# Substitutions in a minibinder against the ribonuclease VapC

The target was the ribonuclease VapC from Cyanobacteriota.

Target sequence: MSHHPLVLVDSGVLFAFYSNTDTHHSRVVRFFANCTSRLLTTPSCVTEVNWLLSRDWRTQNEFLLDLAREVYECVPQLPQDFVRIAELNAQYADLPGDFADLSLVAISERLDIAAVASLDSDFDIYRRYRKQPFVRIL

Starting binder: VSDDLTDEEFDALEERARGDPRKLAVLRAYRRYIAALEDGDDEEAEEALDELIEAIRDYMRSRQ

Nothing was tested at the bench, so every structure and every change in binding described here is a prediction.

## Step 1: D3Y/K23V/M60F

The binder's Asp3, in the N-terminal loop, had no steady contact. Lys23 in helix 2 grazed target Ala33, and Met60 in helix 3 lay against target Leu39 and Val71. With Tyr, Val and Phe in their places, predicted binding was weaker, and the starting design remained the parent. The variant could not be placed reliably, so its contacts could not implicate any one substitution.

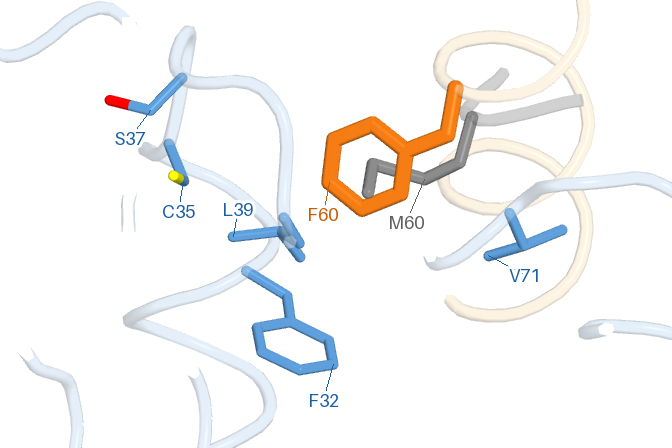
M60F beside target Phe32, Cys35, Leu39 and Val71, with the old side chain gray, the new one orange and target residues blue. Throughout, dashed lines are the polar contacts of just the one model drawn; a bond that most other predictions lack is treated as absent in the text.

## Step 2: K23R

Binder Lys23, only brushing target Ala33, became arginine. This was a large predicted gain, and the variant became the parent. Arg23 hydrogen-bonded to the backbone of target Ala33 and rested on target Thr36. Its longer reach and guanidinium group probably suited the end of this target helix, where backbone carbonyls tend to be exposed.

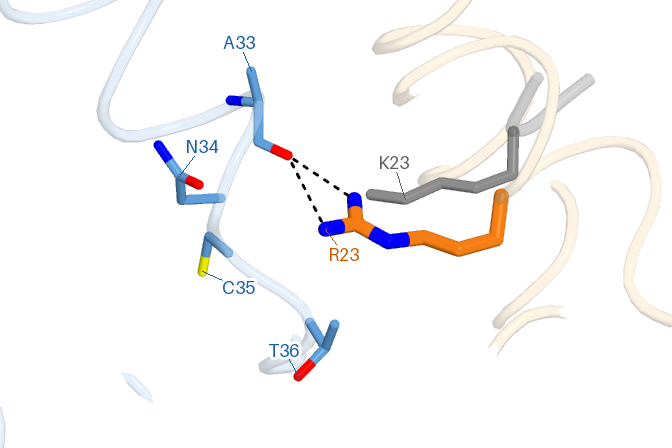
K23R with target Ala33 through Thr36.

## Step 3: A12E/R23M/I56L

Binder Ala12, in helix 1 with no steady contact, became glutamate. Methionine replaced Arg23 at target Ala33 and Thr36, and leucine replaced helix 3's Ile56, which sat on target Phe17, Phe32 and Ala33. The variant was predicted to bind far worse and was dropped. No reliable complex emerged. Methionine cannot donate arginine's hydrogen bond, a plausible cause, though the other substitutions may have contributed.

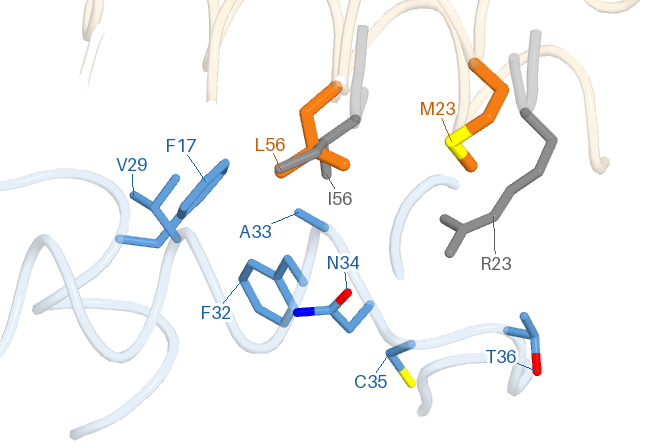
I56L and R23M near target Phe17, Phe32, Ala33 and Thr36.

## Step 4: L5T

Threonine replaced the binder's loop residue Leu5, which skimmed target Asn34. The result was inferior by the score, so the parent stayed. Thr5 made no steady contact. Binder Val1 gained a backbone hydrogen bond to target Asn34, but binder Asp4 lost its salt bridge to target Arg30, Tyr30 its hydrogen bond to target Asn34, and Leu49 its contact with target Val29. Leu5 may have helped position the loop.

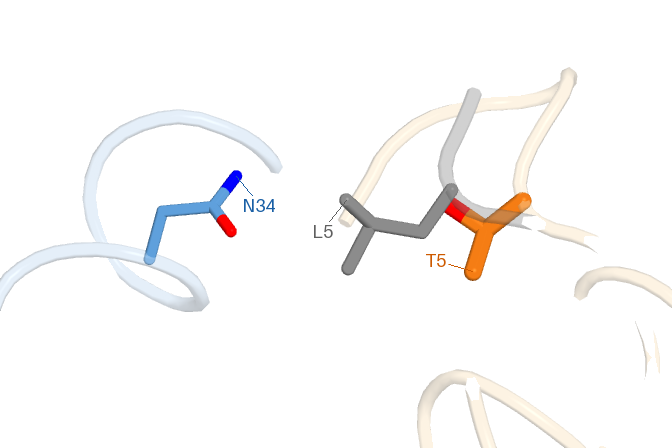
L5T next to target Asn34.

## Step 5: Y30W/Y59F/R63L

Binder Tyr30 in helix 2 touched target Arg30, Ala33 and Asn34, hydrogen-bonding to the last. Tyr59 in helix 3 grazed target Cys35 and Thr36, and Arg63 in the tail bonded to the target backbone at Thr36 and Ser37. Changing them to Trp, Phe and Leu strengthened predicted binding, and all three were kept.

Trp30 lay on target Ala33 and Asn34, Phe59 on target Thr36 and Leu63 on target Arg38, while binder Met60 reached target Cys35. Nonpolar packing apparently outweighed the lost hydrogen bonds, though the credit could not be divided.

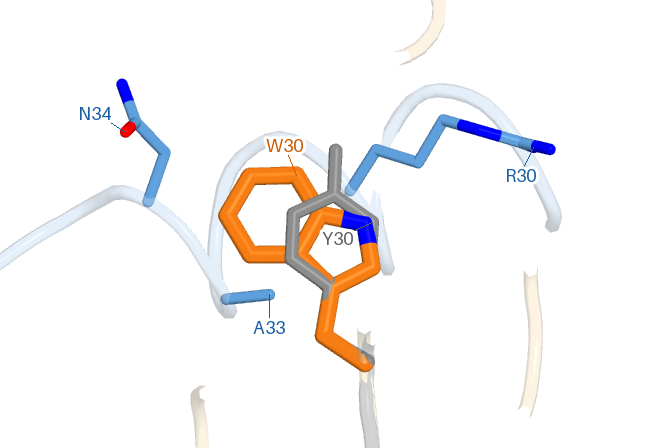
Y30W with target Arg30, Ala33 and Asn34.

## Step 6: I53V

Binder Ile53, in helix 3 against target Phe17 and Val29, was shortened to valine. A predicted loss followed, and isoleucine stayed. Val53 still met target Phe17 but no longer Val29, suggesting that the extra carbon was needed to span this hydrophobic patch.

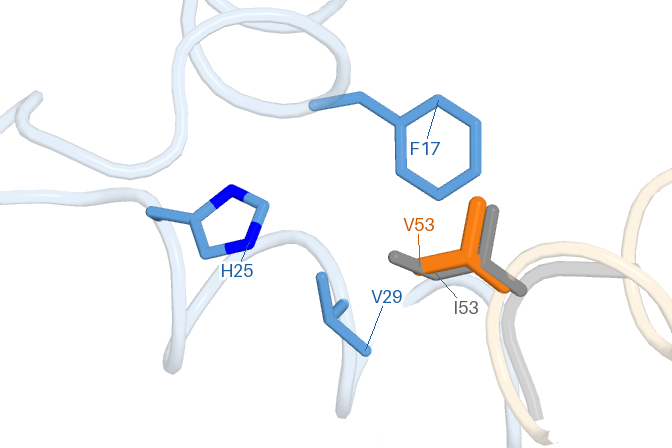
I53V beside target Phe17, His25 and Val29.

## Step 7: Q64N

The binder's last residue, Gln64, hydrogen-bonded to target Arg38 and the backbone of target Glu70, on which it also rested. Asparagine left predicted binding about the same, and the parent was retained. Asn64 made the same contacts, so the shorter amide seemed sufficient.

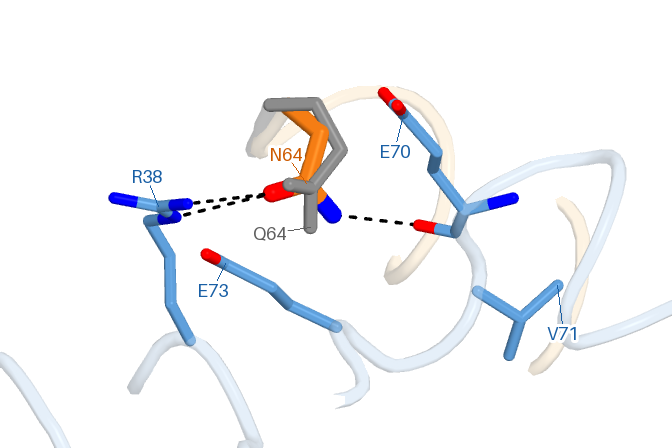
Q64N near target Arg38 and Glu70.

## Step 8: L37F/L63V/Q64F

Binder Leu37 in helix 2 scarcely reached target Arg30, Leu63 leaned on target Arg38, and Gln64 bonded to target Arg38 and Glu70. With Phe, Val and Phe there, the design was predicted to bind worse and was set aside. None of the new residues held a steady contact, although binder Ser62 gained a backbone hydrogen bond with target Arg69. Losing the tail's side-chain contacts was a likely cost.

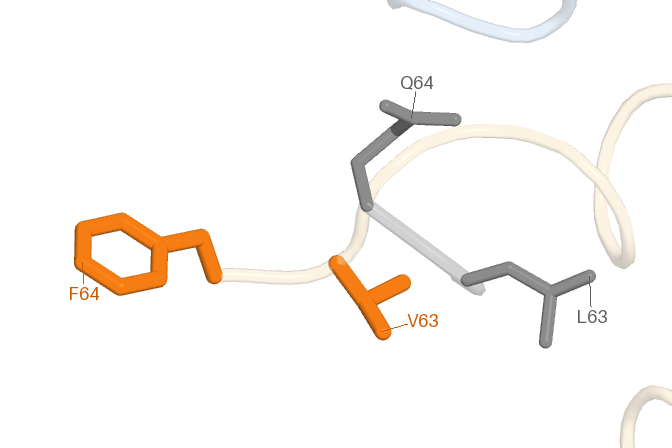
Q64F and L63V, with the old binder laid onto the new pose and no target residue close enough to draw.

## Step 9: F59Y

Binder Phe59, on target Thr36, reverted to tyrosine. The two designs were about level by the score, and phenylalanine remained. Tyr59 still rested on target Thr36, suggesting that the hydroxyl mattered little.

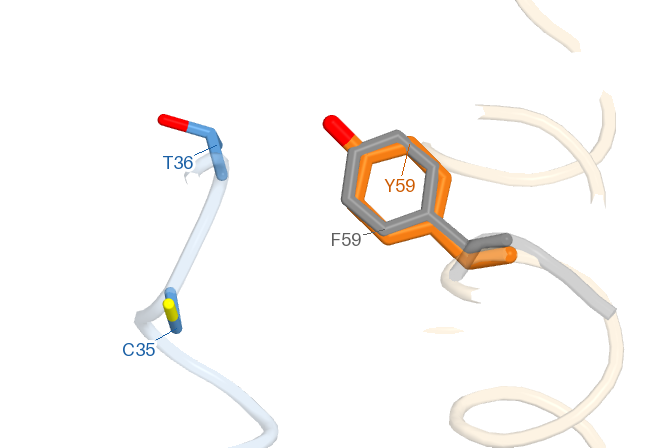
F59Y with target Cys35 and Thr36.

## Step 10: R23K/L52M/L63N

Lysine replaced binder Arg23 at target Ala33 and Thr36, methionine replaced helix 3's Leu52 on target Val29, and asparagine replaced Leu63 on target Arg38. Predicted binding was much weaker, and none was kept.

Lys23 retained the backbone bond, but both it and binder Phe59 were off target Thr36. Asn63 had no steady partner, while Met52 added target Arg30. Given step 2, losing the arginine probably explained much of the decline.

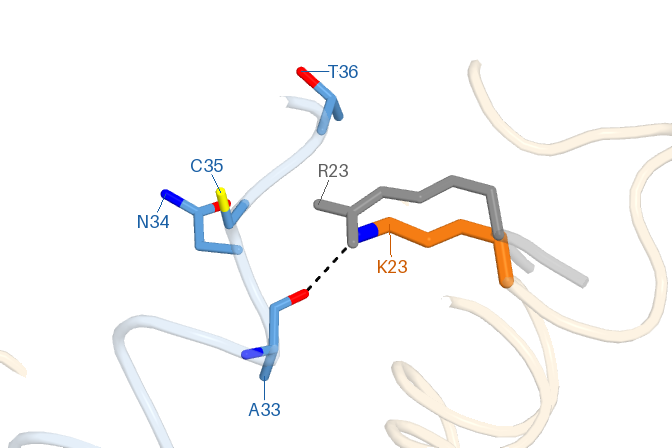
R23K beside target Ala33 through Thr36.

## Step 11: M60L

Binder Met60, lying against target Cys35, Leu39 and Val71, became leucine. Predicted binding hardly moved, so methionine stayed. Leu60 kept target Leu39 and Val71 but missed Cys35, a contact that seemed dispensable.

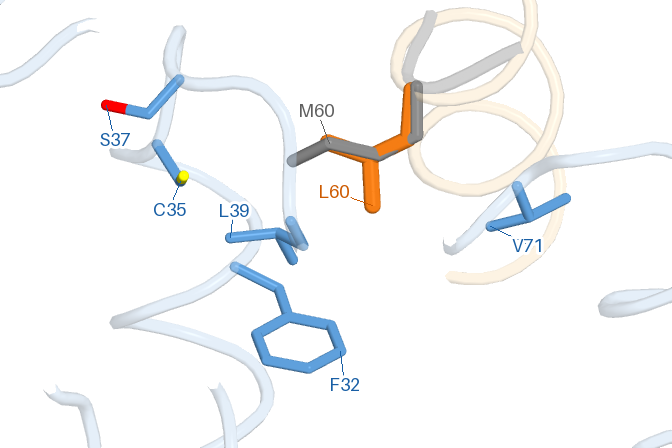
M60L among target Phe32, Cys35, Leu39 and Val71.

## Step 12: D4E

The binder's loop residue Asp4, salt-bridged to target Arg30, was lengthened to glutamate. There was no clear predicted change, and the parent stood. Glu4 kept the bridge and added packing against the same arginine, so charge probably mattered more than length.

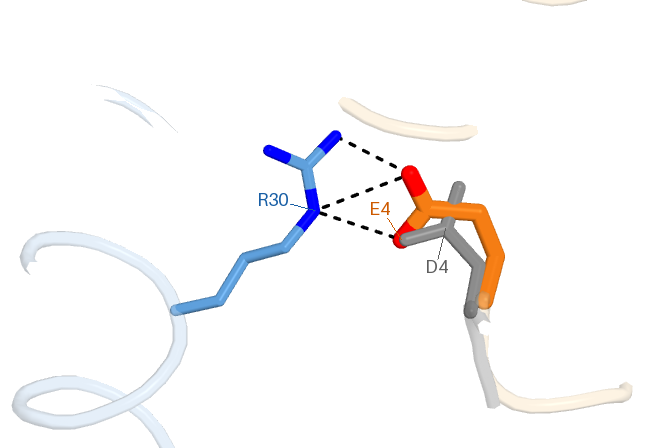
D4E with target Arg30.

## Step 13: R23E

Glutamate reversed the charge of binder Arg23, which bonded to target Ala33 and rested on target Thr36. The variant was far inferior by the score and was discarded. Glu23 lost the hydrogen bond and only grazed target Thr36. A carboxylate cannot donate to a backbone carbonyl and would likely be repelled by it.

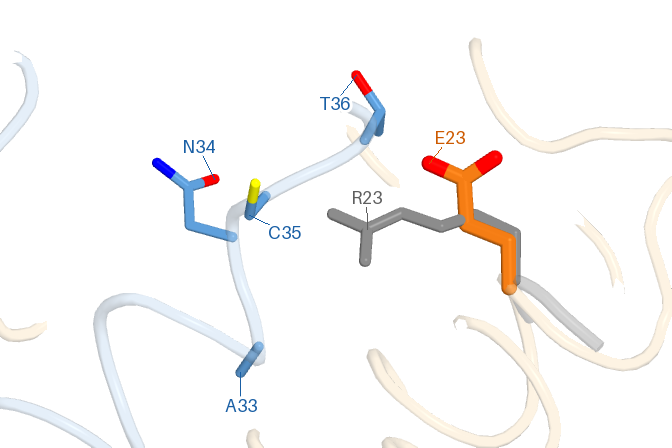
R23E near target Ala33 through Thr36.

## Step 14: L52F/F59W/Q64Y

Larger aromatics replaced binder Leu52 on target Val29, Phe59 on target Thr36, and Gln64 at target Arg38 and Glu70. The predicted loss was large, leaving the parent in place.

Phe52 added target Ala33 and Trp59 stayed on target Thr36, but Tyr64 lost the amide's hydrogen bonds. Binder Arg23 also came off target Thr36, and Leu63 off target Arg38. The combined bulk may have shifted how the binder sat.

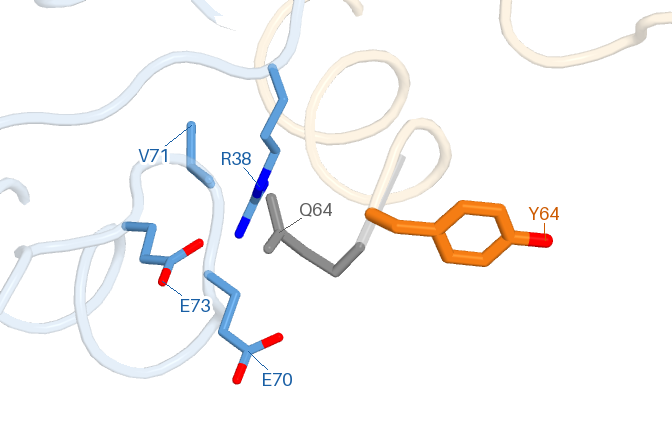
Q64Y beside target Arg38 and Glu70.

## Step 15: R16A/R23M/I56L

Binder Arg16, in helix 1 without a steady contact, became alanine. Arg23, at target Ala33 and Thr36, again became methionine, and Ile56, on target Phe17, Phe32 and Ala33, leucine. Predicted binding fell sharply, and the parent was kept. The binder's placement was too uncertain to interpret. The pair shared with step 3 was the likely cause, though I56L was never tried alone.

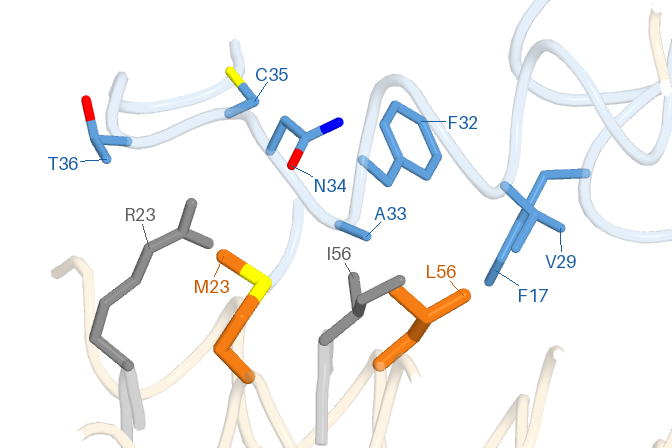
I56L and R23M with target Phe17, Phe32, Ala33 and Thr36.

## Step 16: M60F

Binder Met60, on target Cys35, Leu39 and Val71, became phenylalanine, this time alone. The variant was superior by the score and became the parent. Phe60 kept those contacts and added target Phe32, presumably filling the hydrophobic site better than methionine or leucine. The predicted loss in step 1 therefore probably reflected the accompanying substitutions or the different parent.

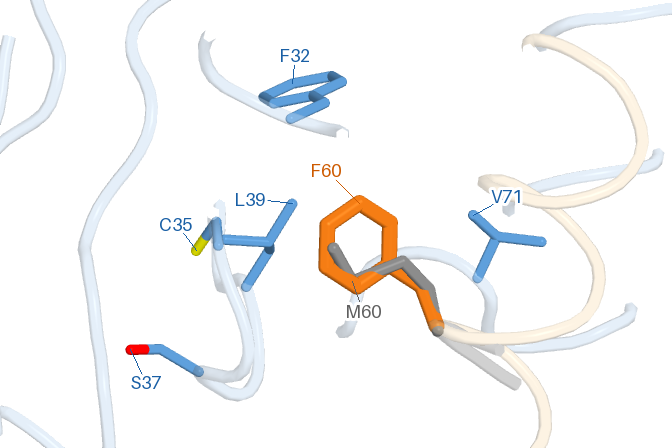
M60F among target Phe32, Cys35, Leu39 and Val71.

## Step 17: V1S/L37E/R61A

The binder's Val1 had no steady contact, Leu37 brushed target Arg30, and Arg61 in helix 3 lay against the similarly charged target Arg69. With Ser, Glu and Ala there, the design was predicted to bind better, and all three were adopted.

Ser1 remained free, Glu37 formed a salt bridge with target Arg30, and Ala61 rested on target Arg69 and Val71. Binder Asp58 also gained a salt bridge to target Arg69. Better charge matching at both arginines was the likely reason, but no substitution was isolated.

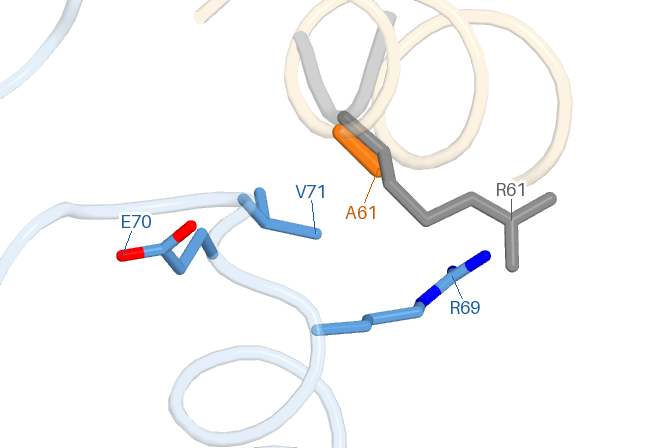
R61A with target Arg69, Glu70 and Val71.

## The final design and what the predictions favored

The design from step 17 was the best overall, with far stronger predicted binding than the start. It carried V1S/K23R/Y30W/L37E/Y59F/M60F/R61A/R63L.

Final binder: SSDDLTDEEFDALEERARGDPRRLAVLRAWRRYIAAEEDGDDEEAEEALDELIEAIRDFFASLQ

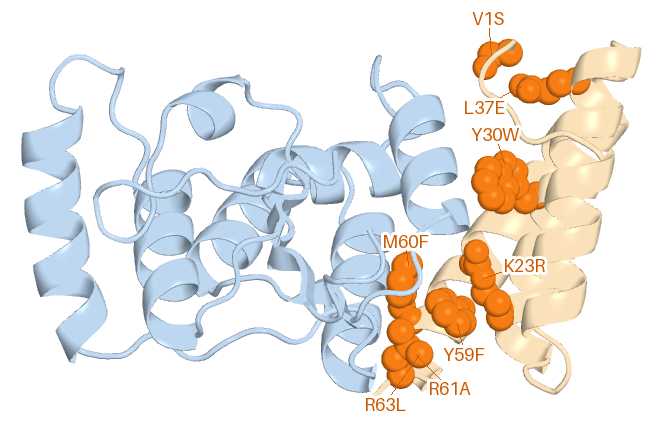
The final complex, with the target pale blue, the binder pale orange and side chains that differ from the start as orange spheres.

The predictions favored a hydrophobic face on binder helix 3, with Leu52, Ile53 and Ile56 covering target Phe17, Val29, Phe32 and Ala33, and Phe60 set among target Phe32, Cys35, Leu39 and Val71. The clearest single preference was for binder Arg23, bonded to the backbone of target Ala33 and resting on target Thr36. Binder Trp30, Phe59 and Leu63 were favored as a group, although tyrosine served about equally at 59.

Around this core, the predictions favored acidic binder residues at 4 and 37 facing target Arg30, and Asp58 with a small, neutral residue at 61 facing target Arg69. Either amide was tolerated at binder position 64, though it was not among the final design's steady contacts.

The changes to avoid in the binder were replacing Arg23, shortening Ile53 and putting threonine at 5. Aromatics at 64 also accompanied predicted losses, but were tried only alongside other substitutions.